# Antibody Fv design against an HTH marR-type domain-containing protein

Target, an HTH marR-type domain-containing protein (residues unprefixed): MPQNDPHLFGRQLFHVSRAWRAELDRRLSHLGLSQARWQVLLTLARMKDQHPTQRELAQSVSVEGPTLARLLDGLEAQKLVRRVAVSEDRRAKRIMLTAAAGPLIEKIQAIADELREELLAGIDDSAIDICQQVHQKVLANLEKRGQ

Starting Fv (heavy chain H:, light chain L:, each numbered sequentially): VH: DVQLQESGPSLVKPSQTLSLTCSVTGDSNSRHSRSWIRKFPGNRLEYMGYVKYDGSAYYNPSLKSRISITRDTSKNQYYLDLNSVTTEDTATYYCANGAMEYWGQGTLVTVSA VL: DIVLTQSPATLSVTPGNSVSLSCRASQSIGNTLHWYQQKSHESPRLLIKYTDTLESGIPSRFRGRGRGTRFRLSINSVETEDFGMYFCQQRYDPPKTFGGGTKLEIK

Predicted complex (target, then binder):
């Protein structure tokens, strides 16, 4: 019998994710940002050419709308993001990074990249690719449930 | 185990281009960035720059347009070119991974007429 | 550029005693301070990252602390293998600058 228990897969995924985020948060502590806020900033940086709505952004960071709205209020107060109306539809606001966020985003990305390289050291590219495919499939299965 | 090894000439004349190769073995993960660092006589260390696996690079402004760092992913090799060298470029040159956890043995390059 | 000033330049110690090495930054760098050891004829070796996180394989007698502009590397009960140069490095802003080093030598 294989020693791989599907029950352990989910538990390990949760543990790895929490440990990874905790270490990144520790490395980013000098920036004065909460974990929730730097996660939003990194996600926006990845999506900058898409100009996401609040709903699209909430889905991408996996938080509820009211939670994201409060995070965006804080980031907007820091002048790191802004809400921009699209044409005449005032309810269809898009979330954009400001120019002032640029240097901060670069620092966050550099630290995140270094941590990723440290944590993935010694793991074959093919193993990483397979792991990403598994994660993508699990997320797709979760989306089907949400329909 | 990951090993990095610098190779290239040990003597270069002023005004020439210093060209070094970093060969990486024991690492089946090609998605790492690579850094170049040099140590001058008198124990001063200088970070020179890095190249990411996608080919984008950062260079120390002190080296400005004289420096180029490139990579060949198929060979798992990384390259340093430093143009228009002077005797002040005499140093031991190291390659390292982006987090500078793994360093090569270093190669001494002397710039002399 | 962020300047890192290490002191003392040379520190003489009898094996078995403890030491503390200083690194001062010209501006606040949060916790982005790393420590390296370089023995004669060897490459630099990362000891501590982000002020206080020991790198894998580094003995627990090494300890880092600090924040902002003032950082220290402590070595409890120095062993003969610990003699050499010690450098601090900041990774707060490019270029990633190094300190001038502290030479730890046998008394």
């Amino acid at each position: 019998m294989p020693q791989n228990d599907p029950h352990l897969f989910g538990r390990q995924l949760f543990h790895v994710s929490r440990a990874w985020r905790a270490e990144l948060d520790r490395r980013l502590s000098h920036l004065g940002l909460s974990q929730a806020r730097w996660q939003v900033l990194l996600t926006l940086a990845r999506m900058k050419d898409q100009h996401p709505t609040q709903r699209e952004l909430a889905q991408s960071v996996s938080v509820e709308g009211p939670t994201l709205a409060r995070l965006l209020d804080g980031l907007e107060a820091q002048k790191l993001v802004r809400r921009v109306a699209v044409s005449e539809d005032r309810r269809a606001k898009r979330i954009m990074l400001t120019a002032a966020a640029g240097p901060l985003i670069e620092k966050i990305q550099a630290i995140a990249d270094e941590l990723r390289e440290e944590l993935l050291a010694g793991i074959d590219d093919s193993a990483i690719d397979i792991c990403q495919q598994v994660h993508q499939k699990v997320l797709a299965n979760l989306e089907k449930r949400g329909q | 185990d990951v090993q990095l090894q610098e190779s290239g000439p040990s003597l270069v004349k002023p005004s020439q281009t210093l060209s070094l190769t970093c060969s990486v073995t024991g690492d089946s993960n090609s998605r790492h960035s690579r850094s170049w660092i040099r140590k001058f006589p008198g124990n001063r260390l200088e970070y020179m720059g890095y190249v990411k696996y996608d080919g984008s690079a950062y260079y120390n402004p002190s080296l400005k347009s004289r420096i180029s760092i490139t990579r060949d992913t198929s060979k798992n090799q990384y390259y340093l070119d430093l143009n228009s060298v002077t005797t002040e470029d005499t140093a031991t040159y190291y390659c390292a991974n982006g987090a500078m956890e793994y360093w090569g043995q270093g190669t001494l390059v002397t710039v002399s007429a | 550029d962020i300047v890192l000033t290490q002191s003392p330049a040379t520190l003489s110690v009898t094996p078995g005693n403890s030491v503390s090495l200083s690194c001062r930054a010209s501006q606040s760098i949060g916790n982005t301070l790393h420590w390296y050891q370089q023995k004669s004829h060897e490459s630099p070796r990362l000891l501590i990252k982000y002020t206080d996180t020991l790198e894998s394989g580094i003995p627990s007698r090494f300890r880092g602390r600090g924040r902002g502009t003032r950082f220290r590397l402590s070595i409890n009960s120095v062993e003969t293998e610990d003699f050499g140069m010690y450098f601090c490095q900041q990774r707060y802003d490019p270029p990633k600058t190094f300190g001038g080093g502290t030479k730890l030598e046998i008394k």

All structures and binding effects here are computed predictions, not measurements.

## H:R31W + L:G30W + L:R91L

With these replacements, the binder is predicted to hold the target less firmly. In the starting design, the first baseline, H:R31 in CDR-H1 forms a salt bridge with D129, L:R91 in CDR-L3 pairs with E114, and L:G30 in CDR-L1 grazes target H30. The variant cannot be placed reliably. Losing positive partners for the target's carboxylates is a plausible cost, but cannot be separated from the added tryptophan bulk.

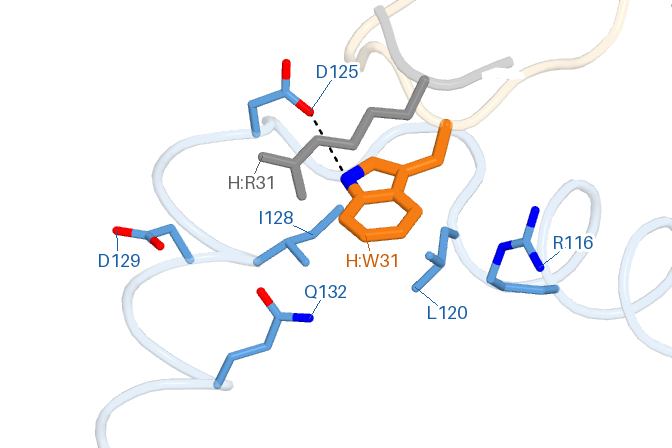
H:R31W with target R116, L120, D125, I128, D129 and Q132, showing the old side chain in gray, the new in orange and the target's residues in blue. Dashes in these pictures mark polar contacts in a single prediction; the discussion ignores those that don't recur across predictions.

## H:G98T

Predicted binding after H:G98T remains comparable. This CDR-H3 glycine only brushes E114 and E117, whereas threonine rests against E114. Elsewhere, H:E101 stops packing against E118 and L:Y92 loses its hydrogen bond to K107. The gain and losses may cancel, and the baseline keeps glycine.

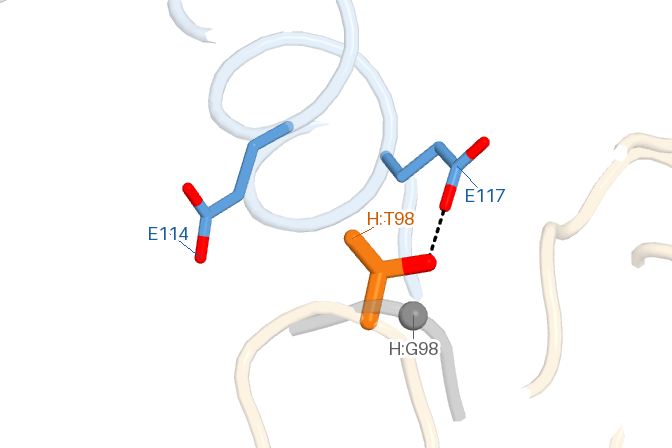
H:G98T beside target E114 and E117.

## H:S30A + L:D52E + L:D93K

This combination is expected to leave the Fv binding less tightly. In the baseline, H:S30 in CDR-H1 hydrogen-bonds to D125, L:D52 in CDR-L2 pairs with R26, and L:D93 in CDR-L3 pairs with K107. The variant removes a hydroxyl, lengthens an acid and reverses a charge. It yields no dependable pose to show which matters, and is set aside.

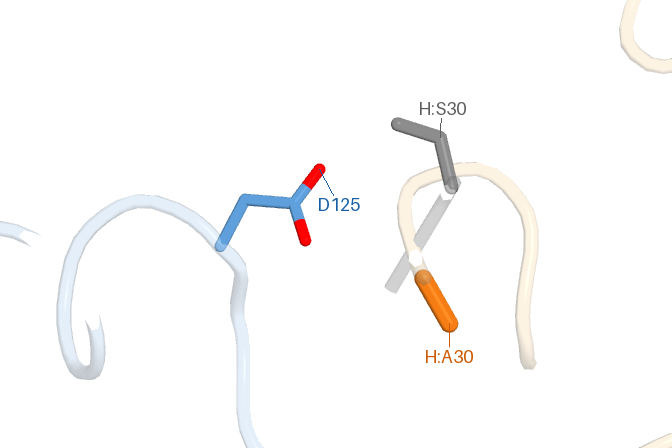
H:S30A near target D125, with the variant laid onto the earlier design's pose.

## L:T32S

With L:T32S, the modelled binder holds the target about as firmly. The CDR-L1 threonine lies against target H30, which serine, lacking the methyl group, hardly reaches. That packing appears to contribute little, and the baseline is unchanged.

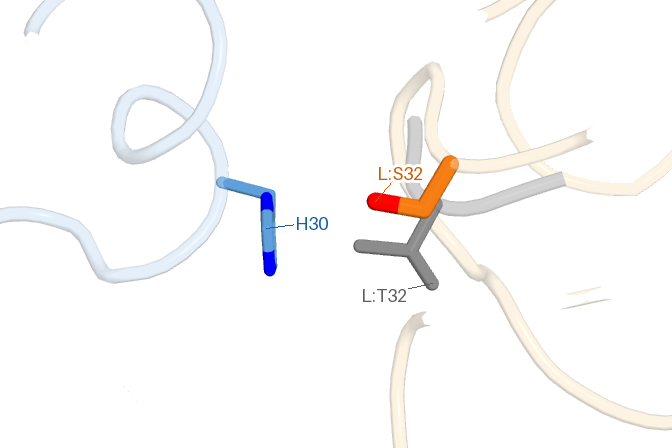
L:T32S beside target H30.

## L:D93K

Computed binding deteriorates after L:D93K alone. Aspartate forms a salt bridge with K107, while the lysine variant has no reliable placement. The likely cause is that an attraction gives way to repulsion between lysines. This could also account for the earlier combination containing L:D93K, although it does not show the other replacements there to be harmless. Aspartate stays.

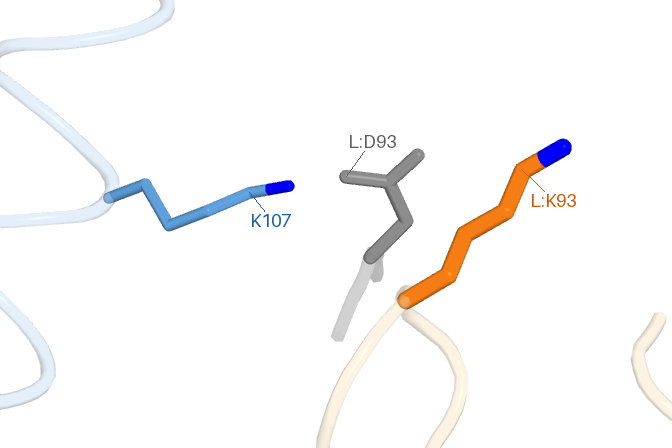
L:D93K beside target K107.

## H:N29W + H:E101R + L:K49E

These replacements are predicted to leave the Fv binding less tightly. H:N29 in CDR-H1 hydrogen-bonds to the target backbone at L120 and I123. H:E101 in CDR-H3 sits against the like-charged E118, while framework L:K49 pairs with E118 but lies near the positive R27.

Swapping the charges could relieve those repulsions, but also sacrifices a salt bridge, and tryptophan cannot reproduce the asparagine amide. Without a trustworthy pose the cause stays open, and none is kept.

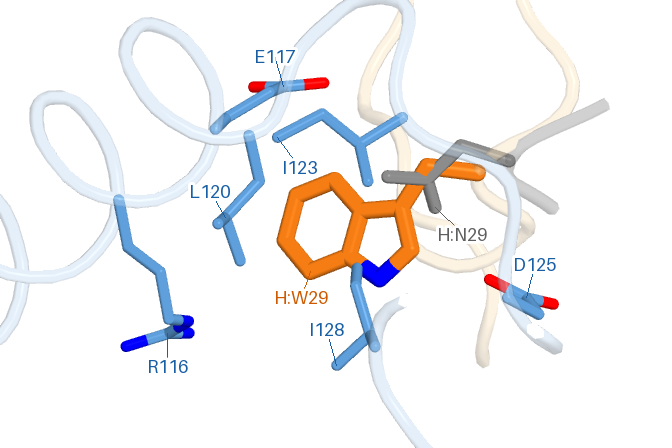
H:N29W among target R116, E117, L120, I123, D125 and I128.

## H:N29V + L:G30F + L:Y92F

With this set, the binder is expected to hold the target less firmly. Valine lacks the amide that H:N29 offers the target backbone, and L:F30 adds bulk near target H30. In CDR-L3, L:Y92 lies against that histidine and hydrogen-bonds to K107; phenylalanine keeps the ring but drops the hydroxyl. Lost hydrogen bonds may be responsible, though the variant's position is too uncertain to tell. The baseline stands.

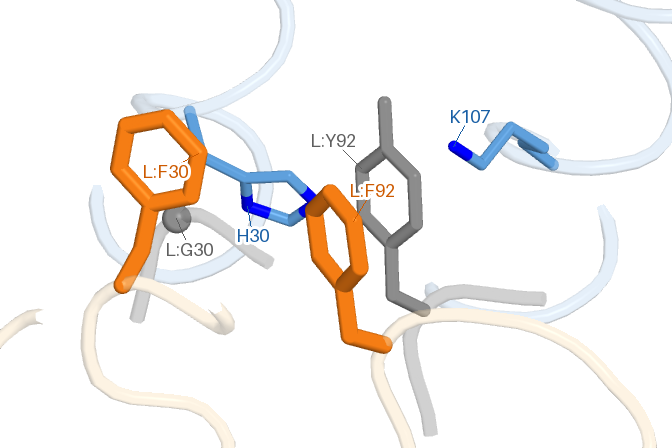
L:Y92F and L:G30F with target H30 and K107.

## H:K52T

Predicted binding improves greatly after H:K52T, which enters the baseline. The CDR-H2 lysine forms a salt bridge with D113, whereas threonine only skims D113 and R116. However, the pose shifts: H:Y50 now packs against and hydrogen-bonds to D113, and framework H:K64 pairs with E106. H:E101 loses its like-charge contact with E118, as does L:K49 with R27.

The shorter side chain probably lets the Fv settle more favorably along this helix. Giving up a salt bridge can pay when the rest of the interface gains.

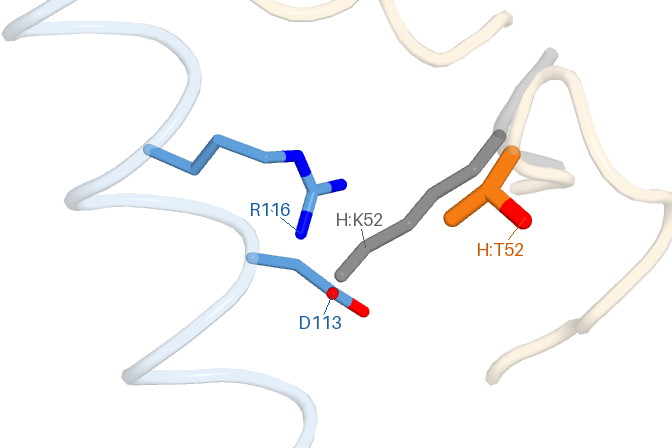
H:K52T with target D113 and R116, the old binder laid onto the new pose.

## H:S56Y

In the model, H:S56Y leaves the Fv binding more tightly. Serine at this CDR-H2 position makes no lasting contact, while tyrosine reaches Q109 and packs against it. The ring seems to extend the interface without displacing other contacts, and is carried forward.

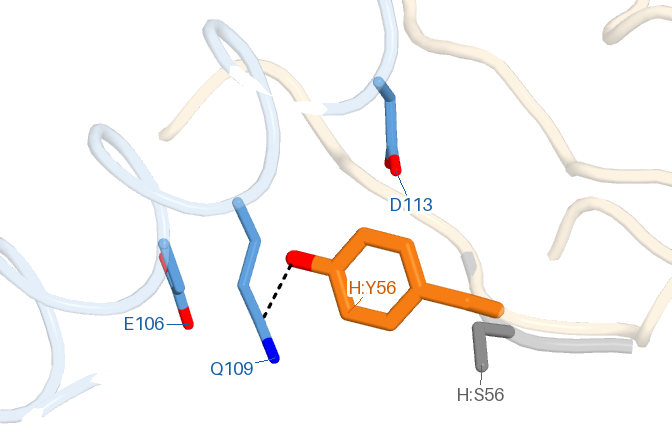
H:S56Y with target E106, Q109 and D113.

## H:S33L + H:Y50M + H:Y58S

With these replacements, the binder is predicted to hold the target far less firmly. H:S33 in CDR-H1 hydrogen-bonds to E117 through backbone and side chain. In CDR-H2, H:Y50 covers A110 and D113 and hydrogen-bonds to the latter, while H:Y58 covers E106 and A110. No convincing pose emerges, and the variant is dropped. Stripping hydroxyls and rings together probably undermines the fit along the helix, though each replacement's share is unknown.

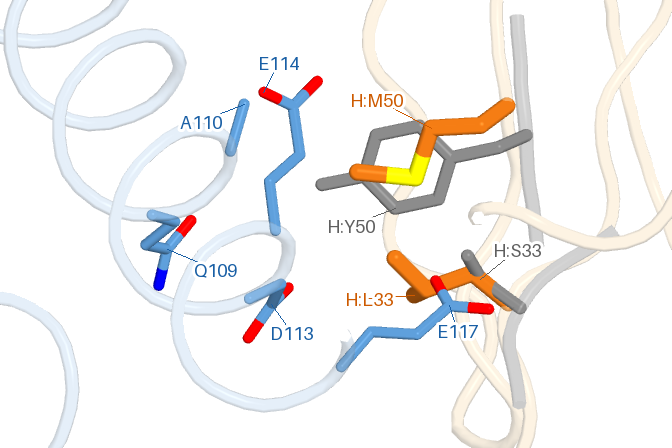
H:S33L and H:Y50M with target Q109, A110, D113, E114 and E117.

## H:H32R + H:A99L + L:I29V

Modelled binding improves after this combination, and all three replacements join the baseline. In CDR-H1, H:R32 forms a salt bridge with E117 in place of histidine's hydrogen bond and packing, and neighboring H:S33 gains packing there. In CDR-H3, H:A99 scarcely meets E117, whereas leucine lies across E114, E117 and E118. Position L:29 in CDR-L1 has no steady contact either way.

Leucine may suit this acidic patch because glutamates have nonpolar stems, but no replacement can be credited alone.

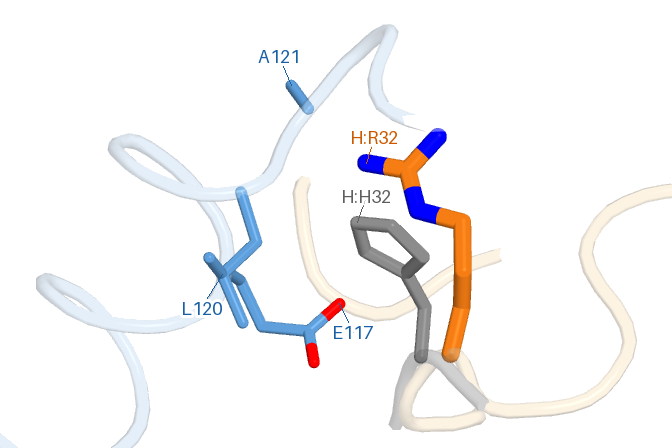
H:H32R with target E117, L120 and A121.

## H:Y50R

H:Y50R is expected to leave the Fv binding far less tightly. Tyrosine's packing against A110 and D113 and its hydrogen bond to D113 give way to a hydrogen bond with the A110 backbone. H:Y56 leaves Q109, and E117 loses the H:R32 salt bridge and H:S33 packing, although H:R31 and H:R32 gain other contacts. Even amid acidic residues, the ring's fit apparently matters more than positive charge. Tyrosine stays.

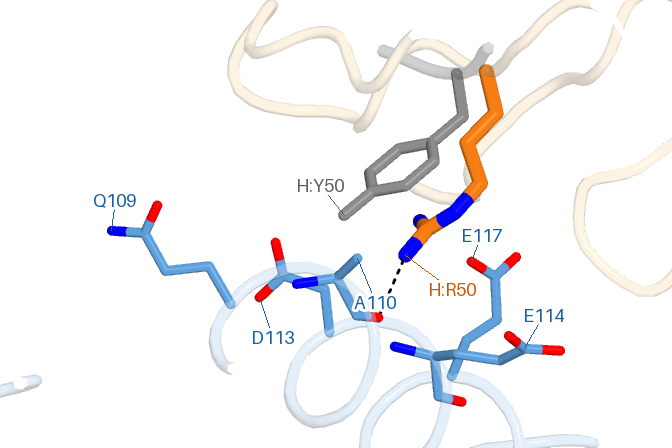
H:Y50R with target Q109, A110, D113, E114 and E117.

## H:R32N

With H:R32N, the binder holds the target about as firmly in the prediction. Asparagine only grazes E117, so the salt bridge disappears, along with the packing of H:S33 on that residue. The bridge thus seems dispensable, which hints, without proof, that H:A99L contributes more to the earlier gain. The baseline retains arginine.

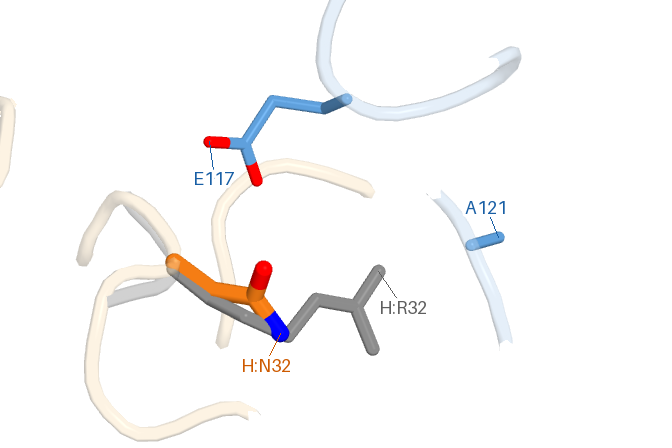
H:R32N beside target E117 and A121.

## L:Y50N

Computed binding after L:Y50N remains comparable. This CDR-L2 tyrosine hydrogen-bonds to R27 and E118 and rests on E118, while asparagine makes no persistent contact. Meanwhile H:R32 trades its salt bridge for packing on E117 and hydrogen bonds to the target backbone at L120 and I123. Either that compensates or the tyrosine adds little. The replacement is not adopted.

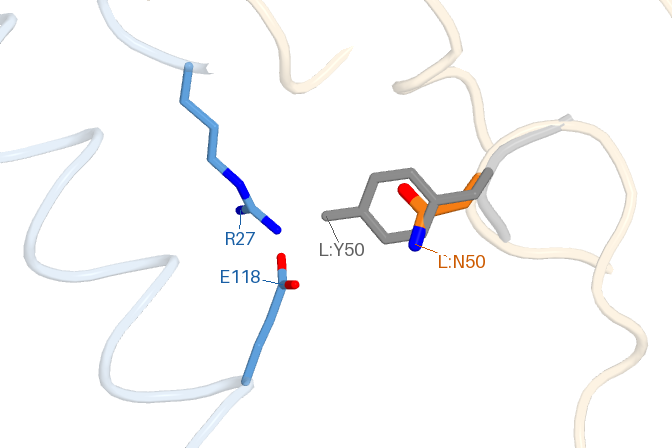
L:Y50N with target R27 and E118.

## H:S33Y + H:Y50N + L:P94E

This set is predicted to leave the Fv binding less tightly. H:Y33 spreads over D113, E114 and E117 but lacks serine's hydrogen bonds, and H:N50 falls out of contact. In CDR-L3, L:P94 nestles against K107, A110 and I111; glutamate keeps only A110 and brings negative charge near E114.

H:R32 gains contacts, but H:Y56 loses Q109 and H:L99 loses E114. Repulsion and the missing hydrogen bonds and packing could all contribute, and the baseline stays.

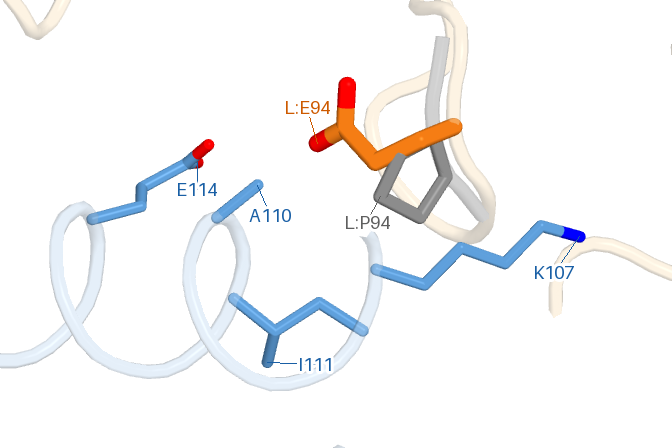
L:P94E with target K107, A110, I111 and E114.

## H:R31Y + H:Y50G + H:T52A

With these replacements, the modelled binder holds the target less firmly. H:Y31 packs against target L120 and I128, giving up arginine's D125 contact and D129 salt bridge. H:G50 makes no steady contact, although H:A52 and H:Y58 now meet D113 and H:Y53 meets R116. H:R32 gains packing on E117, while H:S33 loses its packing and side-chain hydrogen bond there. The new contacts apparently cannot repay those lost, and none of the replacements is kept.

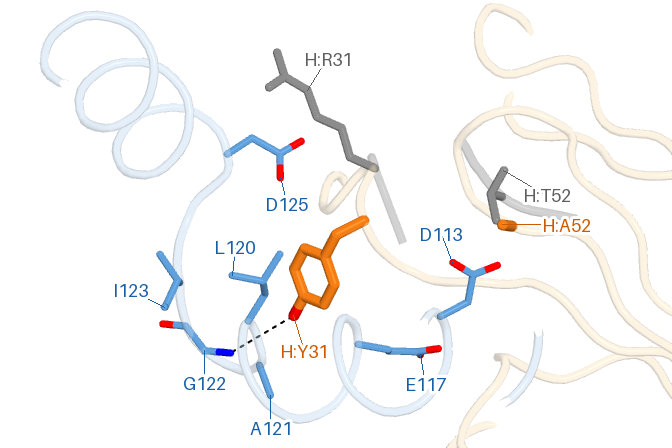
H:R31Y and H:T52A with target D113, E117, L120 to I123, and D125.

## H:S30T

Predicted binding after H:S30T remains comparable. Serine's backbone hydrogen bond to D125 gives way to a glancing contact, and H:R32 loses its salt bridge to E117. Neither interaction appears essential in this setting, and serine stays.

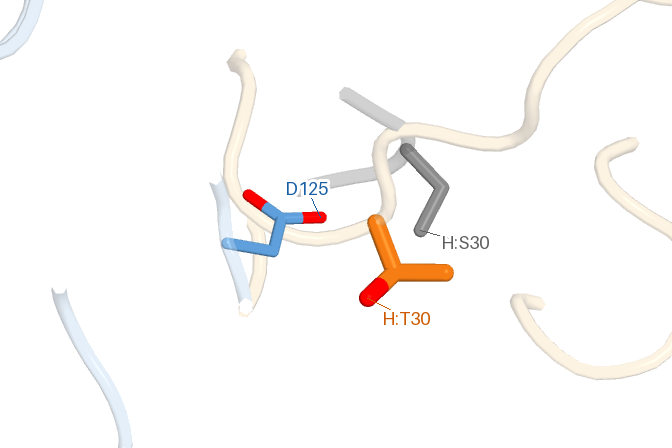
H:S30T beside target D125.

## H:H32R + H:K52T + H:S56Y + H:A99L + L:I29V

The best design overall carries these replacements. It is predicted to bind far better than the starting Fv, and its interface is modelled with confidence.

Final Fv: VH: DVQLQESGPSLVKPSQTLSLTCSVTGDSNSRRSRSWIRKFPGNRLEYMGYVTYDGYAYYNPSLKSRISITRDTSKNQYYLDLNSVTTEDTATYYCANGLMEYWGQGTLVTVSA VL: DIVLTQSPATLSVTPGNSVSLSCRASQSVGNTLHWYQQKSHESPRLLIKYTDTLESGIPSRFRGRGRGTRFRLSINSVETEDFGMYFCQQRYDPPKTFGGGTKLEIK

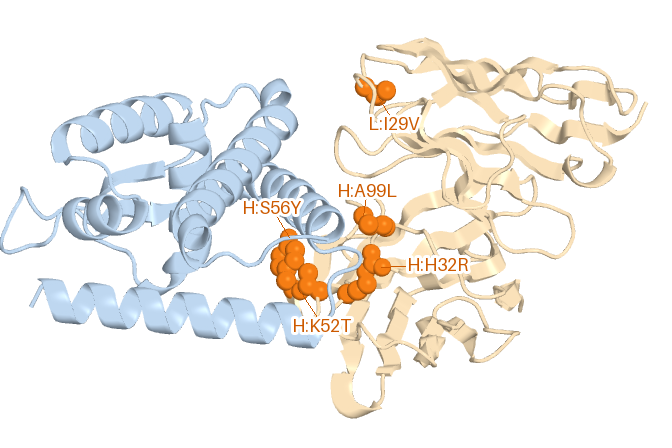
The whole final complex, with the target pale blue, the binder pale orange and side chains that differ from the start as orange spheres.

The predictions favor a binder that covers the acidic helix from E106 to E118 with well-fitting side chains. The clearest preferences are in CDR-H2: tyrosine at H:50 against A110 and D113, compact threonine over lysine at H:52, and tyrosine at H:56 against Q109. Evidence from combined replacements also supports a small hydroxyl at H:33 for E117, a ring at H:58, leucine at H:99 across the glutamates, and proline at L:94.

Around this core, the models favor complementary charges, most clearly an acid at L:93 for K107. H:R31 pairs with D129, H:K64 with E106, and L:R91 and L:K96 with E114, though none is tested alone. H:30, H:32, H:98, L:32 and L:50 each tolerate the single replacement tried.

The predictions argue against lysine at L:93, giving up H:Y50, and adding positive charge merely because the target surface is acidic. Less certainly, they disfavor bulk at H:33, aromatics at H:31 or L:30, and an acid at L:94 near E114.